# Designing a minibinder against an HxlR-type helix-turn-helix protein

The target is an HTH hxlR-type domain-containing protein from Gammaproteobacteria, and the binder is an 89-residue minibinder.

Target sequence: MINVFEYRSDCPLAKTLEAIGDRWSLIIIRDLALGAKTYSELENNPEKITTNILANRLKKLTTFSIVEKTLYQERPKRYTYGLTHKGKCLIPVLLELVKWGEEHIDNECLYPAEENQSAQG

Starting binder: QKPFYYYSEKQRKWFKQIIKRIRRFLAEYRSGNAEEISESELLLMRLFFRRMMKRFAKDGFDEEALKLLKEFEEALEELLKRREEKKNQ

This is the structural model for those sequences.
């Protein structure tokens, strides 16, 4: 059955970006690739995500079946978030993005260091 | 390299999560139970651990962390080699 699309196009890349195409979703997936985490643990990331953004992004990722919320403890009730199988399939994509960033963003040796004497270690 | 004052409590807690995951991997590896961990997960752990250790090397990271890094790298290399041999059979 073909649905009338709200997506900008039929391109699978464009559709993928509706799920993970913001500056936070892949960071959350990165942290969940290291194992299931509580909300508080996800809030403690180096990029300093705000709680409003984290809550919003977790809801979106759950809607796209990339993330699942699981009851971890009954008393008091505590939940963890983890990657679904679909979400785990993004881990190889994360690795390719990191490789690209290491080569093209971290690699400042293509240009002389201007006044940043301590740019990279 | 970020100045030392940039290391917040959140960053330190995040690094502790990576260390905890690495220790769990080593326990699983030593008991022969690391086969369910995907190669991409293993490589991601290695990436984050190496970058974390590089950042803390100048700030007095101790011998225990160096030993952990060495143990992790050795276990990972052996595990990946073993899996590659299975694929070629």
């Amino acid at each position: 059955m073909i649905n009338v699309f709200e997506y900008r196009s039929d391109c699978p890349l464009a559709k993928t970006l509706e799920a993970i195409g913001d500056r936070w979703s892949l960071i959350i997936i990165r942290d969940l690739a290291l194992g299931a985490k509580t909300y508080s643990e996800l809030e403690n990331n180096p990029e300093k995500i705000t709680t409003n953004i984290l809550a919003n992004r977790l809801k979106k990722l759950t809607t796209f079946s990339i993330v699942e919320k699981t009851l971890y403890q009954e008393r008091p009730k505590r939940y963890t978030y983890g990657l679904t199988h679909k979400g785990k399939c993004l881990i190889p994509v994360l690795l390719e993005l990191v490789k690209w960033g290491e080569e093209h963003i971290d690699n400042e040796c293509l240009y002389p260091a201007e006044e940043n004497q301590s740019a990279q270690g | 390299q970020k100045p030392f004052y940039y290391y917040s409590e959140k960053q330190r807690k995040w690094f502790k999560q990576i260390i905890k995951r690495i220790r769990r991997f080593l326990a699983e590896y030593r008991s022969g139970n690391a086969e369910e961990i995907s190669e991409s997960e293993l490589l991601l752990m290695r990436l984050f651990f190496r970058r974390m250790m590089k950042r803390f090397a100048k700030d007095g990271f101790d011998e225990e962390a160096l030993k952990l890094l060495k143990e992790f790298e050795e276990a990972l290399e052996e595990l990946l080699k073993r899996r590659e041999e299975k694929k070629n059979q």

The site has two neighboring parts. One runs from target R30 to K48 and includes an exposed L34 and polar loop residues. The other is a helical surface formed by target I91, P92, L95 and V98, with acidic E102 at its edge. The binder meets them with its first two helices.

All structures and binding outcomes here come from computation, not experiment. Each step applies its substitutions to the current lead, initially the starting binder.

## 1. R21I, S40A, F48Y

Binder R21 lies against target L34, S40 against target I91 and P92, and F48 against target R30. The variant ranks lower than the starting design and has no reliable pose, so the loss cannot be traced to a particular substitution.

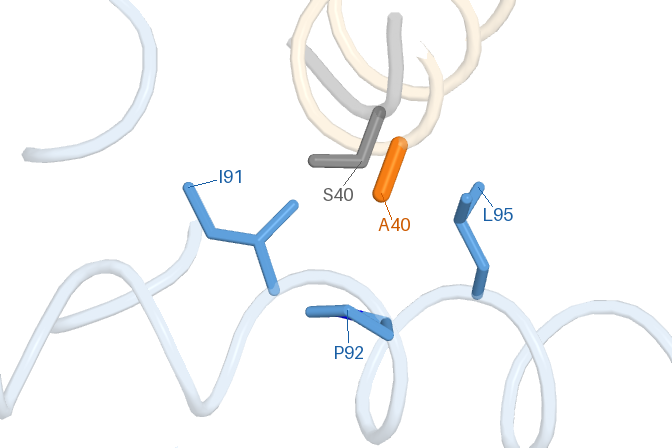
S40A beside target I91, P92 and L95, with the old side chain gray, the new one orange and target residues blue. Dashes in these pictures mark polar contacts in a single prediction; the text counts only contacts that most of the models share.

## 2. Y6K, Q11M, Q17N

Binder Y6 is a loop residue without a steady partner. In helix 1, Q11 touches target P46, while Q17 hydrogen-bonds to target K37 and rests on target E41. Predicted affinity is far lower. The binder finds no dependable placement, leaving the cause open.

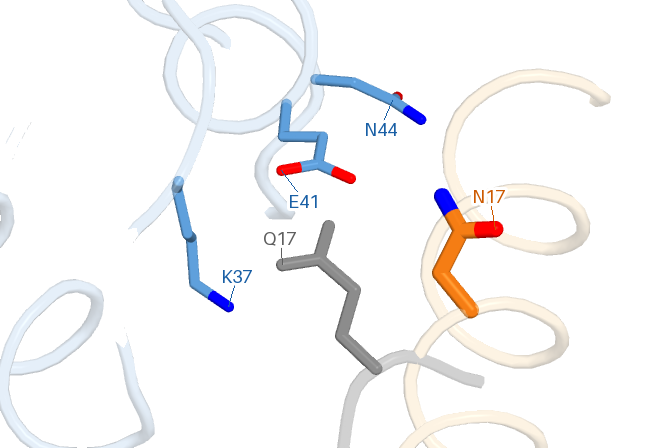
Q17N with target K37, E41 and N44.

## 3. W14F, R21A, F48D

Binder W14 spans target R30, D31, N45 and P46, hydrogen-bonding to D31. R21 and F48 cover target L34 and R30, respectively. This combination scores far below the current lead, with no convincing pose. Shrinking all three side chains together may remove too much packing surface.

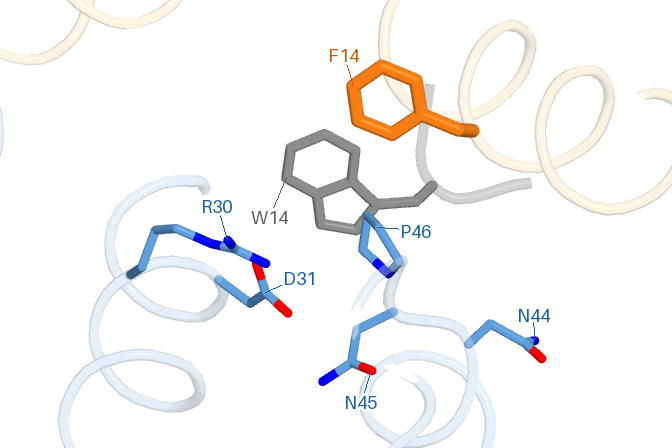
W14F, laid onto the earlier design's pose, with target R30, D31, N45 and P46.

## 4. Y6D, K10T, L47Y

Binder Y6 has no lasting contact, K10 touches target N44 and hydrogen-bonds to the backbone of target E43, and L47 in helix 2 sits on target V98. The variant ranks higher and becomes the current lead.

Y47 keeps V98 and also reaches target E102, packing against it and forming a hydrogen bond. Tyrosine plausibly suits this boundary between nonpolar and acidic surface. T10 rests on target N44 and N45, while D6 has no steady partner. The pose also shifts, costing binder Q17 its bond to target K37 and binder R51 its salt bridge to target D106, so no single substitution can take the credit.

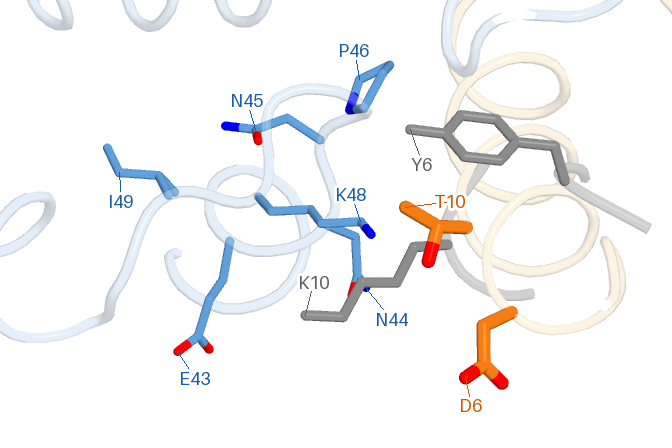
K10T and Y6D with target E43, N44, N45, P46 and K48.

## 5. Y7M, Y47K, R55K

Binder Y7 now leans on target K48, Y47 engages target V98 and E102, and R55 has no regular partner. The result scores below the current lead.

M7 loses the K48 contact. K47 forms a salt bridge with E102 but trades V98 for target L95. The pose moves, and binder W14 loses its contact with target R30 and its bond to target D31. The new charge pair apparently cannot offset these losses.

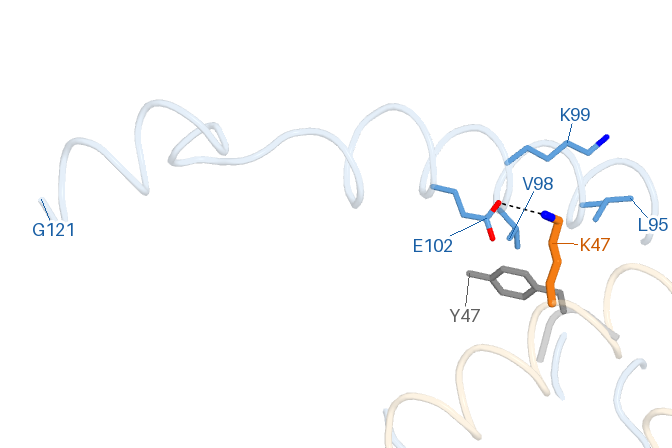
Y47K with target L95, V98, K99 and E102.

## 6. M45F, Y47L, R55T

Binder M45 grazes target L34, Y47 contacts target V98 and E102, and R55 stays clear of the target. The variant ranks far lower and lacks a trustworthy pose. Leucine cannot hydrogen-bond to E102, but the starting design also has L47, so crowding by F45 may contribute.

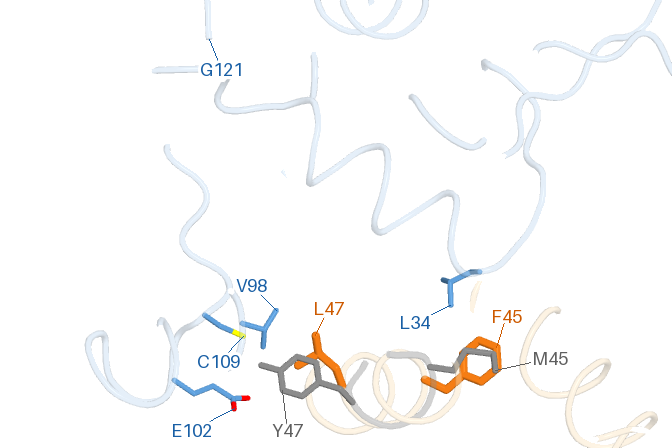
Y47L and M45F with target L34, V98 and E102.

## 7. T10H, F48Y

Binder T10 touches target N44 and N45, and F48 now lies across target R30 and L34. Predicted affinity is higher, and this variant takes over as the current lead.

H10 touches only N44, and Y48 keeps the same partners as phenylalanine, so the contacts do not explain the gain. Its presence here does suggest that F48Y alone was not the problem in step 1.

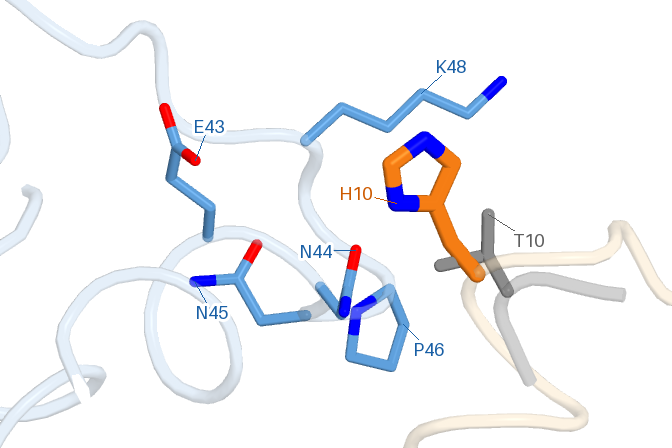
T10H with target E43, N44, N45, P46 and K48.

## 8. D6P, Q17N, I18V

Binder D6 has no steady contact, Q17 rests on target E41, and I18 on target L34. The design ranks lower than the current lead.

P6 remains unengaged and V18 keeps L34, but N17 only brushes target L34, A36 and E41. Shortening two helix 1 side chains may loosen the fit in this pose.

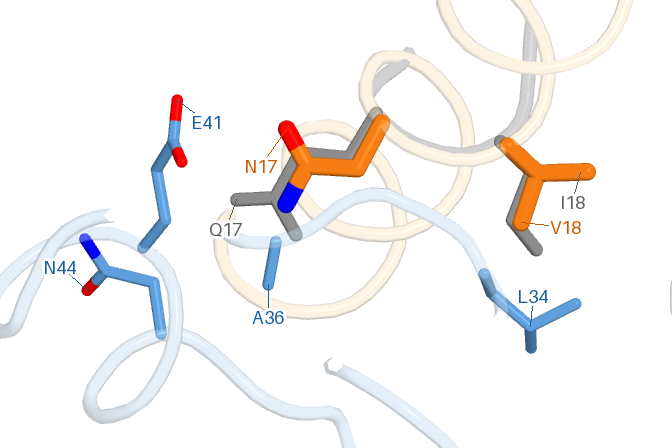
Q17N and I18V with target L34, A36, E41 and N44.

## 9. H10R, Q17N, Y48M

Binder H10 contacts target N44, Q17 target E41, and Y48 target R30 and L34. These substitutions leave predicted affinity lower.

R10 keeps N44, adds target K48 and hydrogen-bonds to the backbone of target E43. M48 retains both partners, while N17 hardly reaches E41. Placing arginine near a lysine, or losing the ring at binder position 48, could outweigh the added bond.

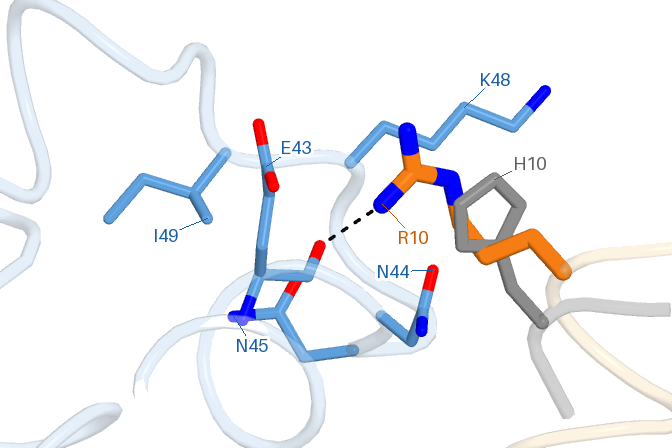
H10R with target E43, N44, N45 and K48.

## 10. W14V, Q17N, R21I

Binder W14 covers target R30, L34, N45 and P46 and hydrogen-bonds to target D31. Q17 touches target E41, and R21 lies on target L34 and G35. The variant scores above the current lead and replaces it.

V14 retains only N45 and P46, and I21 sits on target G35 and A36. N17 now packs against target E41 and N44 and hydrogen-bonds to their backbones. Binder R24 gains a salt bridge to target E41 and a bond to the G35 backbone, although binder K13 and I18 lose contacts. Smaller neighbors may let helix 1 settle against the target loops, which would explain why N17 engages here but not in steps 8 and 9.

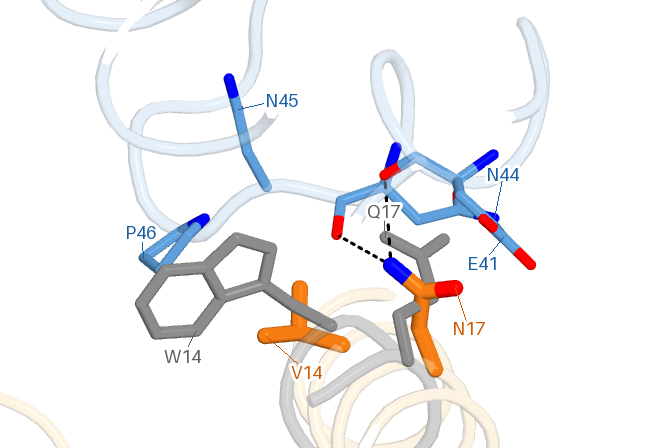
W14V and Q17N, with the old binder laid onto the new pose, beside target E41, N44, N45 and P46.

## 11. S31A, K54R

Neither binder S31 in helix 1 nor K54 in helix 2 holds a steady target contact. Predicted affinity is essentially unchanged, and the current lead stays. Both replacements remain off the interface. A salt bridge between binder E28 and target K37 disappears at little apparent cost.

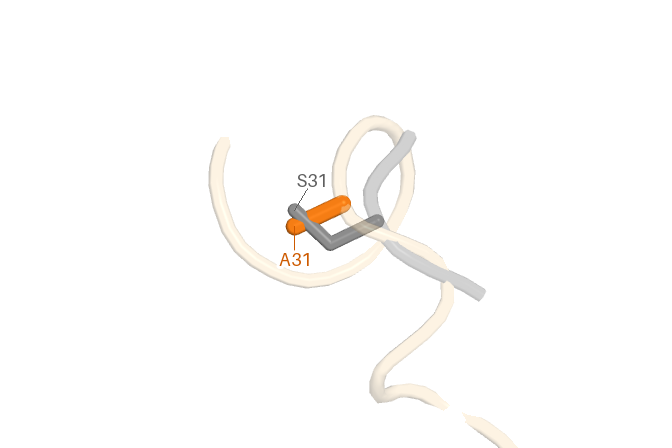
S31A, with no target residue close enough to be drawn.

## 12. I19L, S40A, F72K

Binder S40 sits against target I91 and P92, whereas I19 and the helix 3 residue F72 have no regular target partner. The variant scores far below the current lead, and its placement is uncertain. Alanine may fit less well than serine, or swapping F72 for a charged residue may disturb the binder's fold.

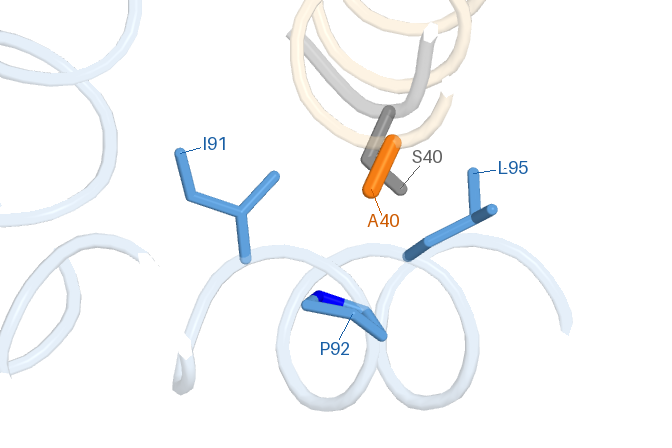
S40A with target I91, P92 and L95.

## 13. R24M, L44F, Y48D

Binder R24 bonds to the target G35 backbone and pairs with target E41, while lying against like-charged target K37. L44 bridges target L34 and L95, and Y48 covers target R30 and L34. Predicted affinity drops far below that of the current lead, and no reliable pose emerges. Methionine cannot reproduce arginine's polar bonds, and aspartate probably suits the L34 surface poorly.

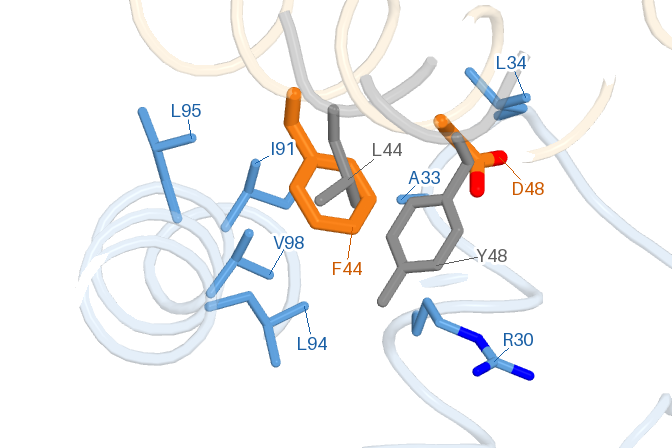
L44F and Y48D with target R30, L34, I91, L95 and V98.

## 14. S40A, M45I

Binder S40 contacts target I91 and P92, and M45 now packs against target L34. The pair ranks far lower, without a credible pose. Every S40A variant so far has lost its pose, which casts suspicion on alanine, though branched isoleucine may also fit L34 less well than flexible methionine.

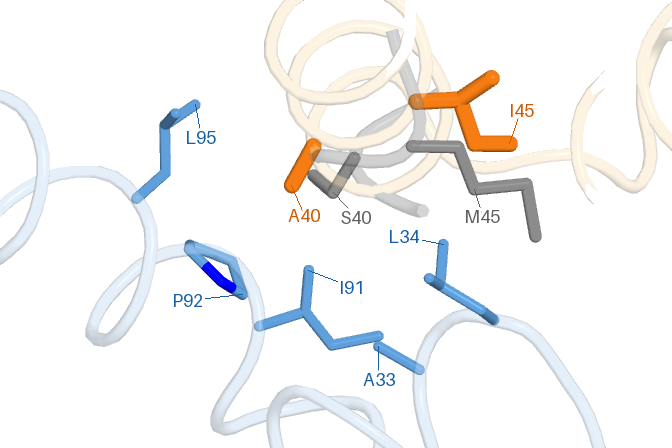
S40A and M45I with target A33, L34, I91, P92 and L95.

## 15. R24L, E28I, E41T

Binder R24 and E28 form salt bridges with target E41 and K37, respectively, and the binder's own E41 touches target I91. The design scores far below the current lead and has no dependable pose. Since step 11 tolerated losing the E28 bridge, R24 is a likelier culprit than E28, although E41T may also matter.

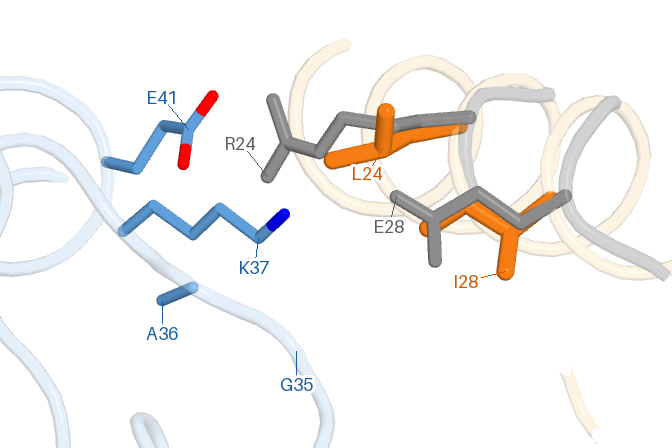
R24L and E28I, laid onto the earlier design's pose, with target G35, A36, K37 and E41.

## 16. Y5K, H10E, L44F

Binder Y5 has no steady partner. H10 now hydrogen-bonds to the target N45 backbone and touches target K48, while L44 sits between target L34 and L95. Predicted affinity is far lower, and the pose is unresolved. As in step 13, phenylalanine may be too bulky for that space, but neither step isolates it.

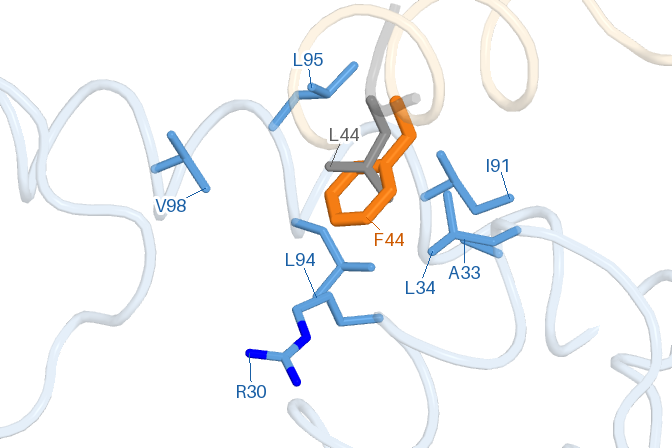
L44F with target R30, L34, I91, L95 and V98.

## Final design and what the target wants

The best design comes from step 10 and carries Y6D, K10H, W14V, Q17N, R21I, L47Y and F48Y. It ranks far higher than the start, with a confidently predicted interface.

Final binder: QKPFYDYSEHQRKVFKNIIKIIRRFLAEYRSGNAEEISESELLLMRYYFRRMMKRFAKDGFDEEALKLLKEFEEALEELLKRREEKKNQ

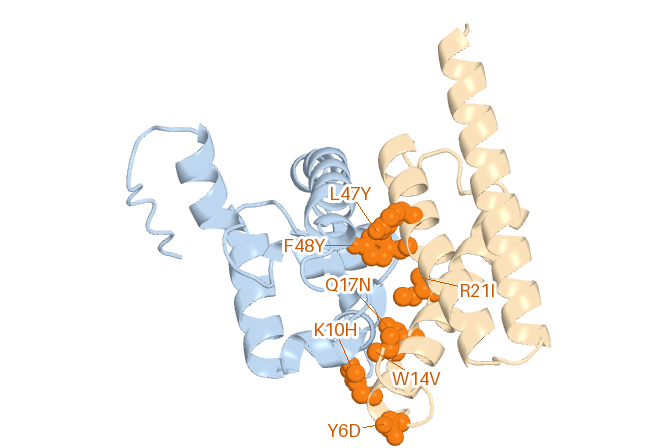
The final complex, with the target pale blue, the binder pale orange and side chains that differ from the start as orange spheres.

On binder helix 1, the predictions favor compact side chains and hydrogen bonds to the target backbone. H10 bonds to target N45, and N17 to target E41 and N44, with V14 and I21 packing alongside. N17 is favored only in the design that also has V14 and I21. Positively charged binder K20 and R24 pair with target E41.

On helix 2, they favor small, polar S40 against target I91 and P92, leucines at 43 and 44 against target L95, and M45 against target L34. Tyrosine suits both position 47, across target V98 and E102, and position 48, across target R30 and L34.

The predictions argue against alanine at binder position 40, phenylalanine at 44, aspartate at 48 and nonpolar replacements for R24. Each recurs in designs that lose their pose, though always alongside other substitutions.